# Tuning a minibinder against a phage associated protein

The site on this phage associated protein from Pseudomonadota posed a mixed chemical problem. Flexible lysines and arginines shared a mostly helical surface with glutamates, glutamines and aliphatic side chains, so a binder had to contend with both charge and the cost of displacing water.

Target sequence: MQVLLGEDFKRALKNYPKEDRRKIAEFIAHVQQNGLSGLPGRNKSSDNVPADDPQWLEKVRFAQRHNLWHYHIGIPKYNGGRYGDLTSAYILHYTLCDGFIKIIGFDRHPPFILPDIPK

Starting 69-residue minibinder: MSKKSKKDKIILEILDEIIDILLDAIIALLNKLPDKSGSEEGKKIEKILKKALKIFEKVLKIYRKIMKK

In silico complex, binder last:
């Protein structure tokens, strides 16, 4: 599966700590070789917005329009759980497209905040 | 934990440098990818990127194995 990067994410990536960049590169390598199967971390559509979110409808529609997903990348580490559903403090935001993903963000989770998609 | 040999410490330093060089090359290749999939330029970059990522993963596995000793 092809992996692309959003322009804002490309610029931010240069400034992340070395250890974080290594783990991001490992994720990219995994997706290129295996697609989204066999990932250790929790990987979910971002349309699962908390019901009490004051922007619930806007966020659901945005996530569905862009096929927005988020992946628990194990940064700083995985906090336990079972393989395929491990959680971590930091996630990657990506859009799921036909034959590729585009990584667009790297943020803490919680809070439940969706990234901007430039343009 | 057991004391790492002098040879193991030198190997880890070399591997860390190689991992950093590979990571810098991978980041540069990723930054050159076009926004659109399927372009001829993008296909050439992706072919090189796939090889670089595969080597990076192998070197990182060796590094981690020695770190666990």
């Amino acid at each position: 599966m092809q992996v692309l990067l959003g322009e804002d994410f490309k610029r931010a990536l240069k400034n992340y700590p070395k250890e974080d960049r290594r783990k991001i590169a490992e994720f990219i390598a995994h997706v290129q070789q295996n697609g989204l199967s066999g990932l250790p971390g929790r990987n979910k559509s971002s349309d699962n917005v908390p019901a009490d979110d004051p922007q619930w409808l806007e966020k659901v529609r945005f996530a569905q329009r862009h096929n927005l997903w988020h992946y628990h990348i194990g940064i700083p580490k995985y906090n336990g759980g079972r393989y395929g559903d491990l959680t971590s403090a930091y996630i990657l935001h990506y859009t799921l497209c036909d034959g590729f993903i585009k990584i667009i963000g790297f943020d803490r989770h919680p809070p439940f905040i969706l990234p901007d998609i430039p343009k | 934990m057991s004391k790492k040999s002098k040879k193991d410490k030198i190997i880890l330093e070399i591997l860390d440098e190689i991992i950093d060089i590979l990571l810098d090359a991978i980041i540069a290749l990723l930054n050159k990818l076009p926004d659109k999939s399927g372009s001829e330029e993008g296909k050439k970059i992706e072919k090189i990127l796939k090889k670089a990522l595969k080597i990076f993963e192998k070197v990182l596995k060796i590094y981690r194995k020695i770190m666990k000793k």

All structures and binding effects described here came from computation, not from experiment.

At the start, the binder's first helix set Asp16, Asp20 and Asp24 against a basic patch formed by target Lys18, Arg21 and Arg22, while binder Leu30 lay against target Leu5 and Ile28. The second helix placed Leu53, Phe56 and Leu60 along the target helix from Arg22 to Ala29. Each variant was made from the running best and compared with it.

## D20E+N31D

The D20E+N31D variant's predicted affinity for the target increased. Binder Asp20 had formed salt bridges with target Lys18 and Arg22; the longer Glu20 bridged Arg21 and Arg22 while still resting against Lys18. Binder Asp31 traded asparagine's backbone hydrogen bond with target Lys10 for a salt bridge, although it sat near the like charge of target Glu7.

On the second helix, Glu57 gained contact with target Ala29, and Arg64 paired with target Glu19. Better charge pairing plausibly helped, but neither mutation was tested alone. Both were carried forward.

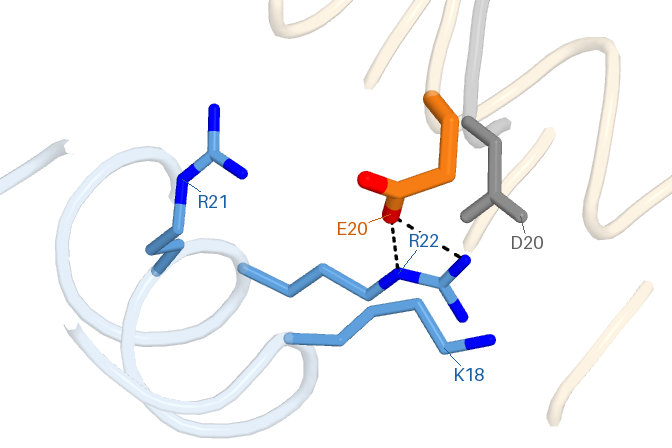
D20E, with the old side chain in gray, the new one in orange, and target Lys18, Arg21 and Arg22 in blue. Here and below, any dashes link polar atoms that lie close in one sampled model; a bond that most other predictions lack is treated as absent in the text.

## D16W

Variant D16W led to a large predicted affinity loss. Binder Asp16 had made salt bridges with target Lys18 and Arg22, plus a backbone hydrogen bond with Arg22. With tryptophan there, the binder could not be placed reliably. A bulky, neutral indole cannot replace those ion pairs, which probably mattered.

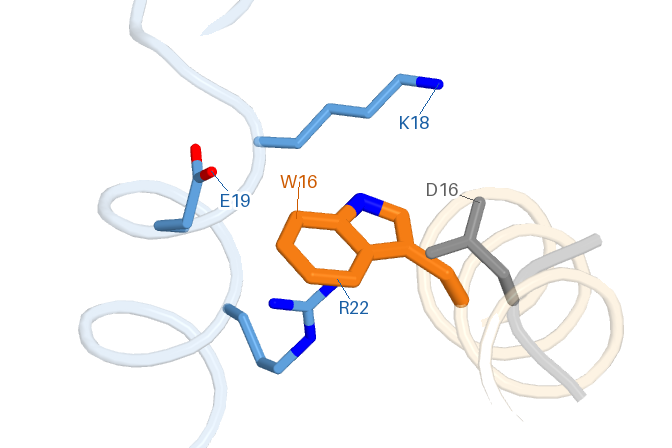
D16W beside target Lys18, Glu19 and Arg22.

## E57R

Relative to the running best, E57R made a roughly equivalent binder in the predictions. Binder Glu57 had touched target Ala29 and hydrogen-bonded to Gln33, and arginine kept only the hydrogen bond. A glutamine amide can both donate and accept, which may explain why either charge was tolerated. Glu57 was retained.

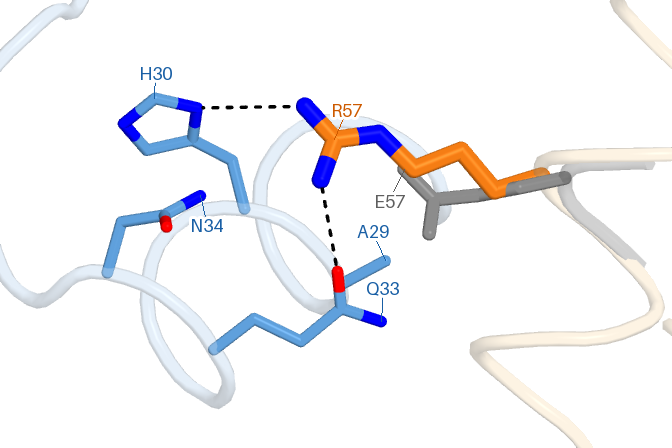
E57R with target Ala29, His30, Gln33 and Asn34.

## L60R+R64M

The L60R+R64M form was predicted to grip the target less tightly. Binder Arg64 had paired with target Glu19 and Glu26, whereas Met64 found no lasting partner. Binder Arg60 took over those salt bridges and kept leucine's contacts with target Arg22 and Glu26, but brought positive charge close to Arg22. That repulsion, the loss of Arg64, or both could have been responsible, and the pair was dropped.

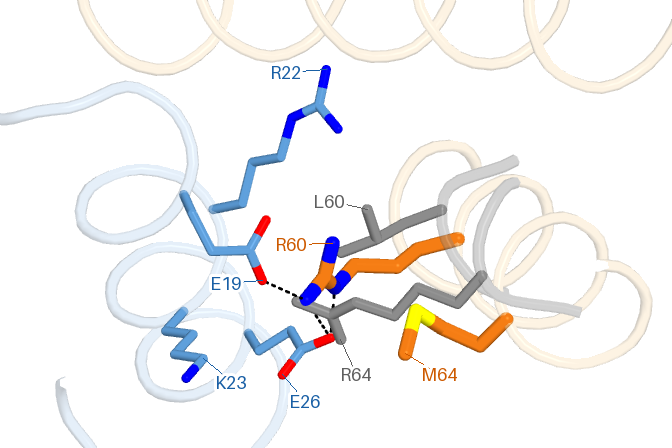
L60R+R64M facing target Glu19, Arg22, Lys23 and Glu26.

## E46N

With E46N, the modelled complex seemed about as tightly bound. Glu46, on the binder's second helix, had only grazed target Gln2 and Gln32, while asparagine hydrogen-bonded to Gln32. Elsewhere, binder Asp31 gained a backbone hydrogen bond with target Lys10, and binder Asp35 a salt bridge with target Lys102. These extra contacts brought no clear benefit, and the running best stood.

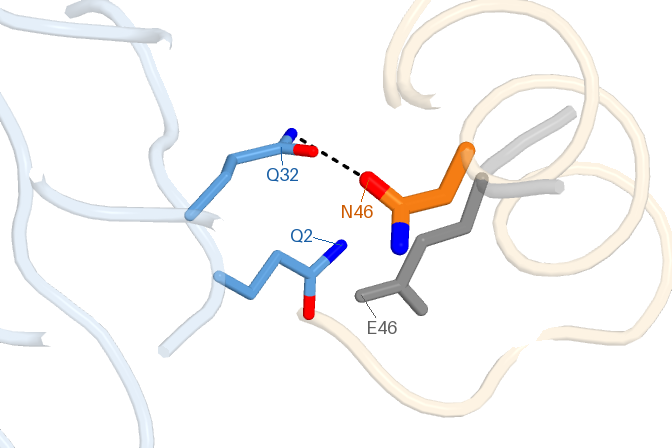
E46N near target Gln2 and Gln32.

## E20D+E46K

The E20D+E46K variant's computed affinity decreased sharply. Back as aspartate, binder residue 20 bridged target Lys18 and Arg22 and no longer reached Arg21, while binder Lys46 leaned on target Gln2. Salt bridges from binder Asp16 to target Lys18 and from binder Arg64 to target Glu19 also disappeared. The shorter acid may have fitted the basic patch less well, but the charge reversal at 46 could have contributed too.

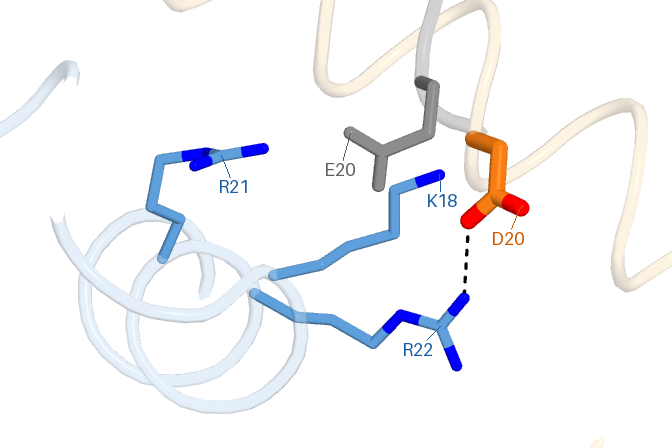
E20D among target Lys18, Arg21 and Arg22.

## L53K

Variant L53K brought a steep loss in predicted affinity. Binder Leu53 had nestled against target Ile28, Ala29 and Gln32, and the lysine variant gave no trustworthy model of the complex. The likely problem was the cost of stripping water from a charged amine at a largely nonpolar spot.

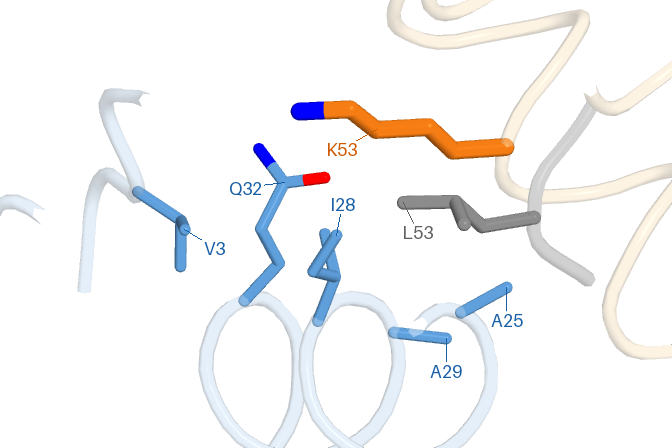
L53K with target Val3, Ala25, Ile28, Ala29 and Gln32.

## K54R

Compared with the running best, K54R was predicted to bind about equally well. Lysine and arginine at this second-helix position both merely brushed target Gln33, so a swap that preserved the charge presumably changed little. A salt bridge appeared between binder Asp35 and target Lys102, but the mutation was not kept.

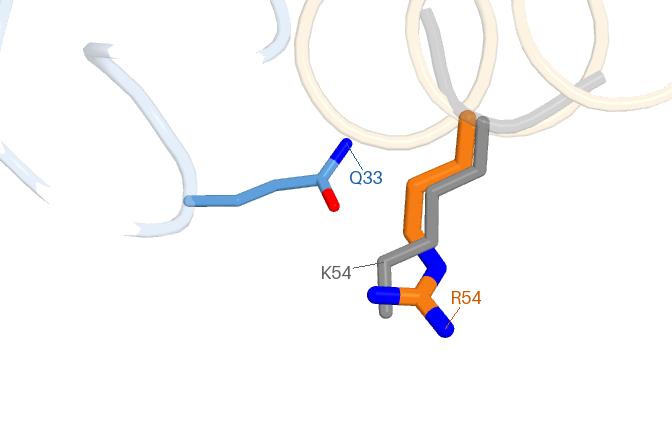
K54R next to target Gln33.

## D16N+L30K

The D16N+L30K form was expected to hold the target far less tightly, and no dependable binding arrangement emerged. D16N removed the charge that had paired with target Lys18 and Arg22, while L30K put a charge where leucine had met target Leu5 and Ile28. Either change might have been enough.

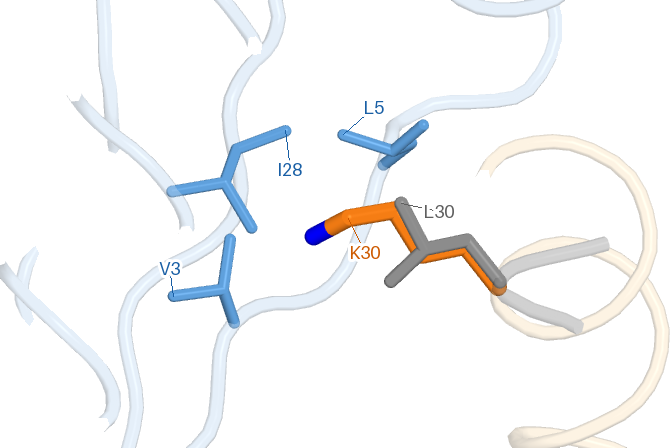
L30K laid onto the earlier design's pose, with target Val3, Leu5 and Ile28.

## L23Y

With L23Y, the complex seemed more tightly bound in the predictions. Leu23, on the binder's first helix, had lain against target Arg21 and Arg22; tyrosine kept the Arg21 contact and reached Ala25 in place of Arg22. Its broad ring probably suited arginine's flat surface and the room beside a small alanine. This single mutation joined D20E+N31D in the running best.

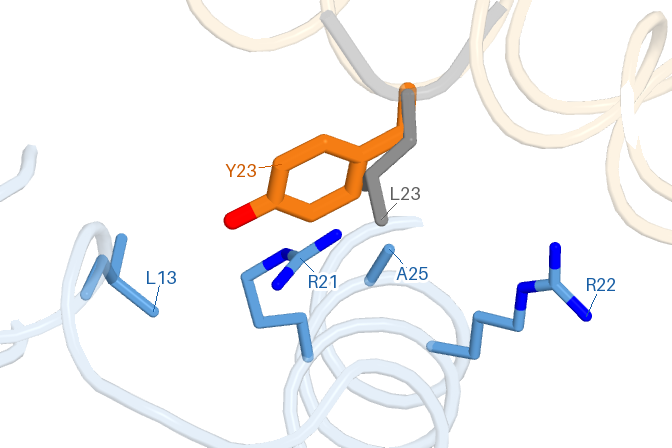
L23Y with target Leu13, Arg21, Arg22 and Ala25.

## K50N+L53I

The K50N+L53I variant's predicted affinity was roughly maintained. Binder residue 50 stayed at the fringe, near target Gln32. Binder Ile53 kept leucine's contacts with target Ala29 and Gln32 but exchanged Ile28 for Gln33. Binder Ile27, Leu30 and Pro34 also picked up target Leu5, Val3 and Leu4, respectively. The packing apparently rearranged without improving, and neither mutation was adopted.

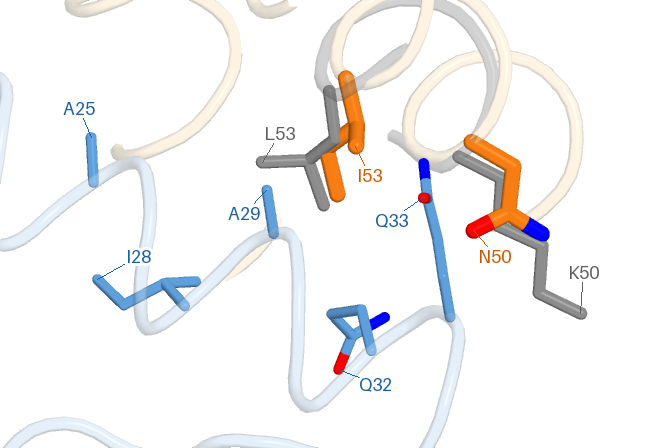
K50N+L53I with target Ala25, Ile28, Ala29, Gln32 and Gln33.

## K32I+L53I

Variant K32I+L53I came out near parity in predicted affinity. Binder residue 32 had no consistent target partner as lysine or isoleucine, and binder Ile53 again shifted from target Ile28 to Gln33. Binder Pro34 gained target Leu4, while binder Leu30 lost target Leu5. Isoleucine looked like an acceptable substitute at 53, but the running best was unchanged.

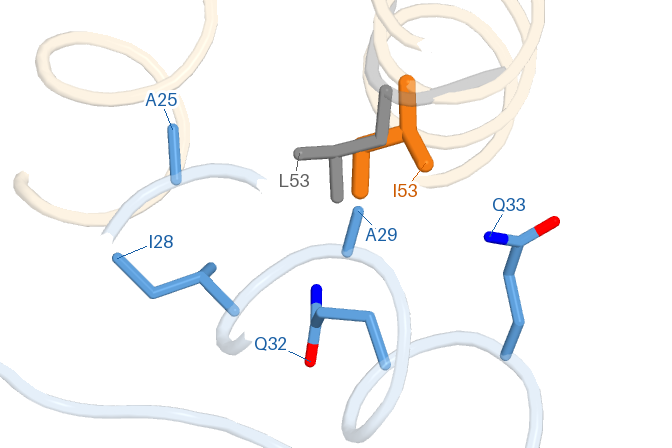
L53I alongside target Ala25, Ile28, Ala29, Gln32 and Gln33.

## D16Q+Y23E

Relative to the running best, D16Q+Y23E made a much poorer predicted binder. Binder Gln16 lost aspartate's hold on target Lys18 and Arg22. Binder Glu23 formed a salt bridge with target Arg22 but gave up tyrosine's packing against Arg21 and Ala25.

The whole binder shifted. Its Ile19 left target Arg22, and its Glu20 left target Lys18 and Arg21. New contacts from binder Ile27, Asp31 and Leu33 to target Arg21, Lys14 and Leu5, respectively, evidently did not compensate. Since the net charge was unchanged, the result suggested that acid placement, ring packing or both mattered.

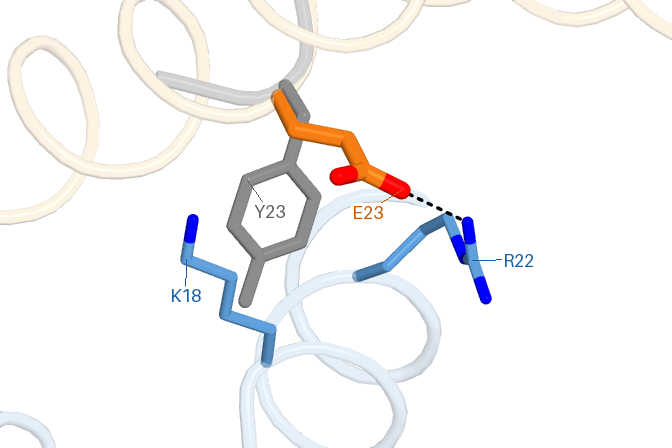
Y23E with target Lys18 and Arg22, the old binder laid onto the new pose.

## L33F

The L33F form gripped the target about as tightly in the model. Binder Leu33 had only skimmed target Gln2; phenylalanine settled against it, and binder Pro34 gained contact with target Leu4. Extra bulk at this apparently peripheral position did little, so Leu33 stayed.

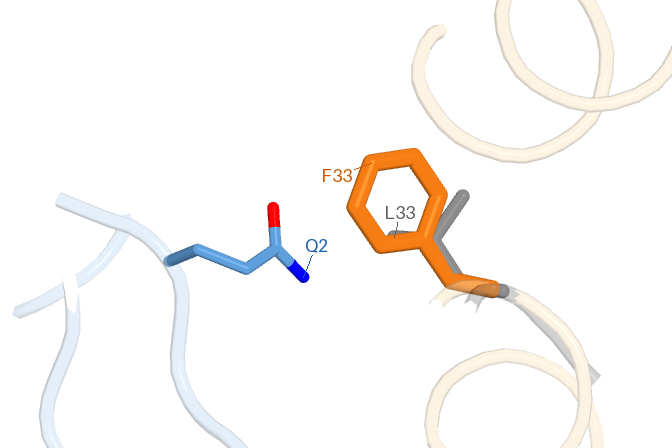
L33F beside target Gln2.

## E20Y+L33S

With E20Y+L33S, the computed complex seemed far more loosely bound, and its geometry was uncertain. Tyrosine could not reproduce binder Glu20's salt bridges to target Arg21 and Arg22, while serine replaced a leucine that had hardly reached target Gln2. The lost acid was the likelier cause, although an effect of serine on the binder's own fold could not be excluded.

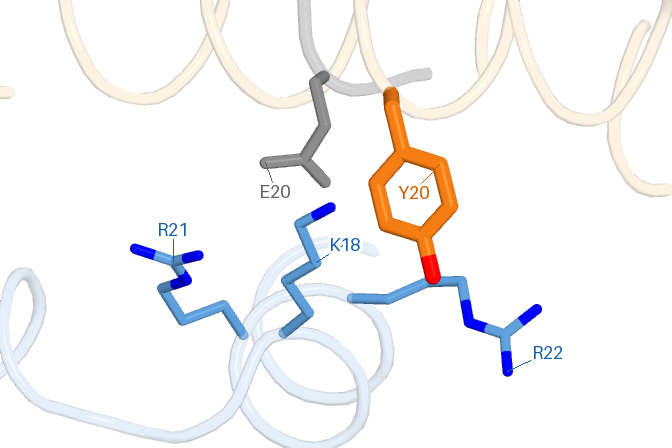
E20Y with target Lys18, Arg21 and Arg22.

## L30R+K50A

The L30R+K50A variant's predicted affinity fell steeply, leaving no reliable bound structure. Binder Leu30 had covered target Leu5 and Ile28, whereas binder Lys50 had made only glancing contact with target Gln32. As with L30K, a positive charge on that hydrophobic patch was the natural suspect, but neither mutation at 30 was tested alone.

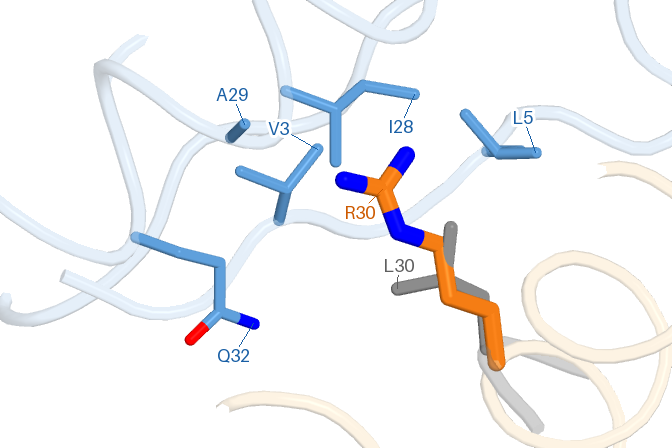
L30R laid onto the earlier design's pose, with target Val3, Leu5, Ile28, Ala29 and Gln32.

## E20Q+F56M

Variant E20Q+F56M produced a large predicted affinity loss, and the binder found no convincing position on the target. Glutamine kept binder Glu20's length but lacked the charge that had engaged target Arg21 and Arg22. Methionine removed the ring that binder Phe56 had laid across target Arg22, Ala25 and Glu26. Both losses were plausible causes.

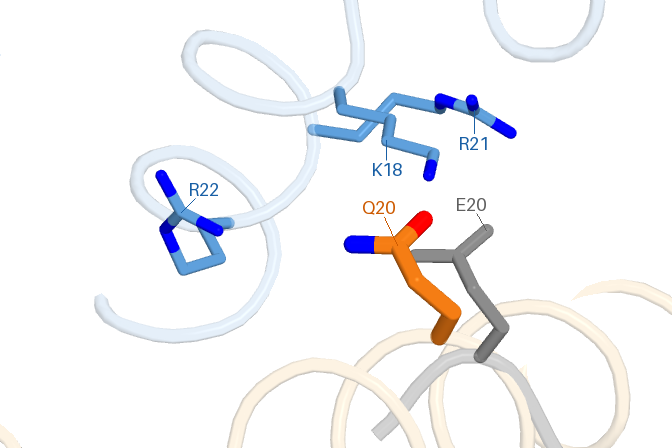
E20Q near target Lys18, Arg21 and Arg22.

## D16Y

Set against the running best, D16Y gave a far weaker binder by prediction. Its contacts could not be assigned with confidence, but tyrosine had no charge to offer target Lys18 and Arg22. Aromatics at binder position 16 had now fared badly alone, and amides in double mutants, so the missing carboxylate was the simplest common explanation.

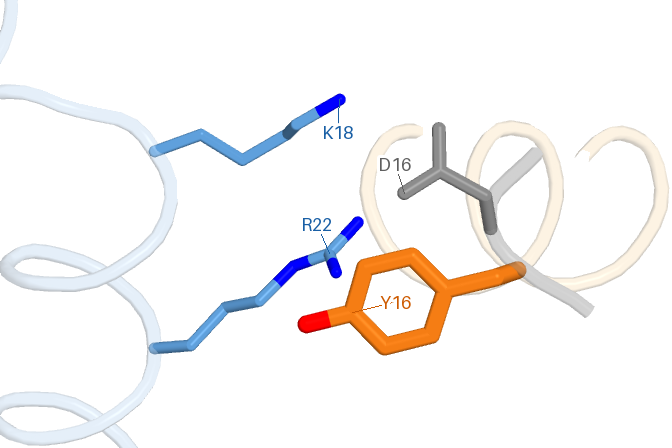
D16Y laid onto the earlier design's pose, with target Lys18 and Arg22.

## L53V

The L53V form was predicted to hold the target about as tightly. Binder Val53 kept contact with target Ala29, lost leucine's contacts with Ile28 and Gln32, and gained Gln33. Together with the isoleucine and lysine results, this suggested that nonpolar character mattered more than exact shape. Leu53 was retained.

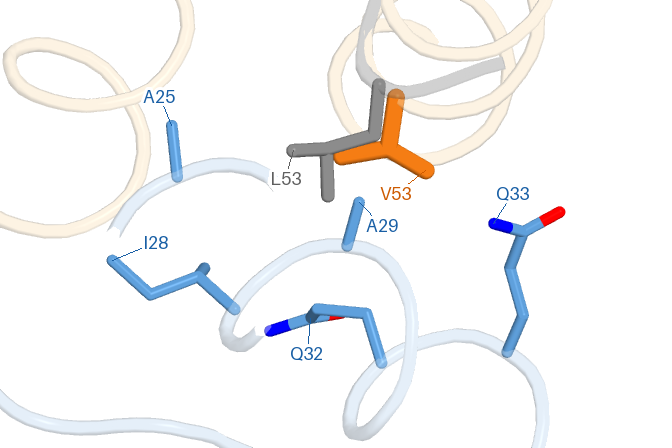
L53V with target Ala25, Ile28, Ala29, Gln32 and Gln33.

## The final design: D20E+L23Y+N31D

The best design overall carried D20E+L23Y+N31D, all on the first helix. It was predicted to bind far better than the starting design, and its interface was modelled with confidence.

Final sequence: MSKKSKKDKIILEILDEIIEILYDAIIALLDKLPDKSGSEEGKKIEKILKKALKIFEKVLKIYRKIMKK

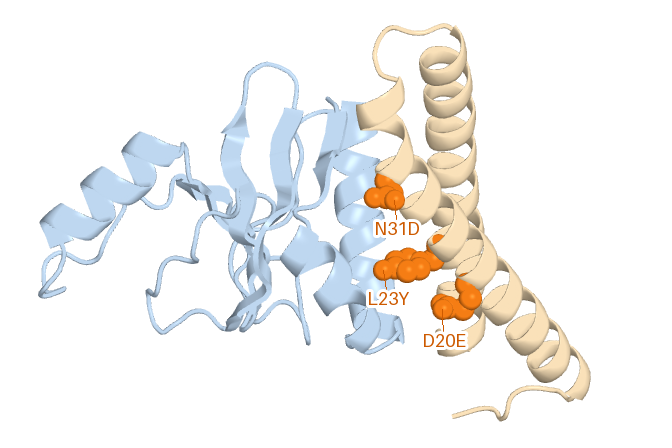
The final complex, with the target in pale blue, the binder in pale orange and the side chains changed by D20E+L23Y+N31D as orange spheres.

## What this target wants from a binder

The predictions favored well-placed acids facing target Lys18, Arg21 and Arg22, namely aspartate at binder position 16 and glutamate at 20. The evidence was most direct for Asp16, because position 20 only changed alongside other mutations. Binder Asp31 added a salt bridge to target Lys10, though its own contribution was never isolated.

They also favored packing beside those charges, with tyrosine at binder position 23 against target Arg21 and Ala25, leucine at 30 against target Leu5 and Ile28, and leucine, isoleucine or valine at 53 over target Ala29. Binder Ile19, Phe56 and Leu60 all rested against target Arg22, and binder Arg64 paired with target Glu26, but none of these was probed alone.

The changes to avoid, on these predictions, were removing the acid at binder position 16, placing a positive charge at 53, and probably also neutralizing 20 or adding positive charge at 30 or 60. Binder positions 32, 33, 46, 50, 54 and 57 each tolerated at least one substitution, but none of those changes clearly improved predicted binding.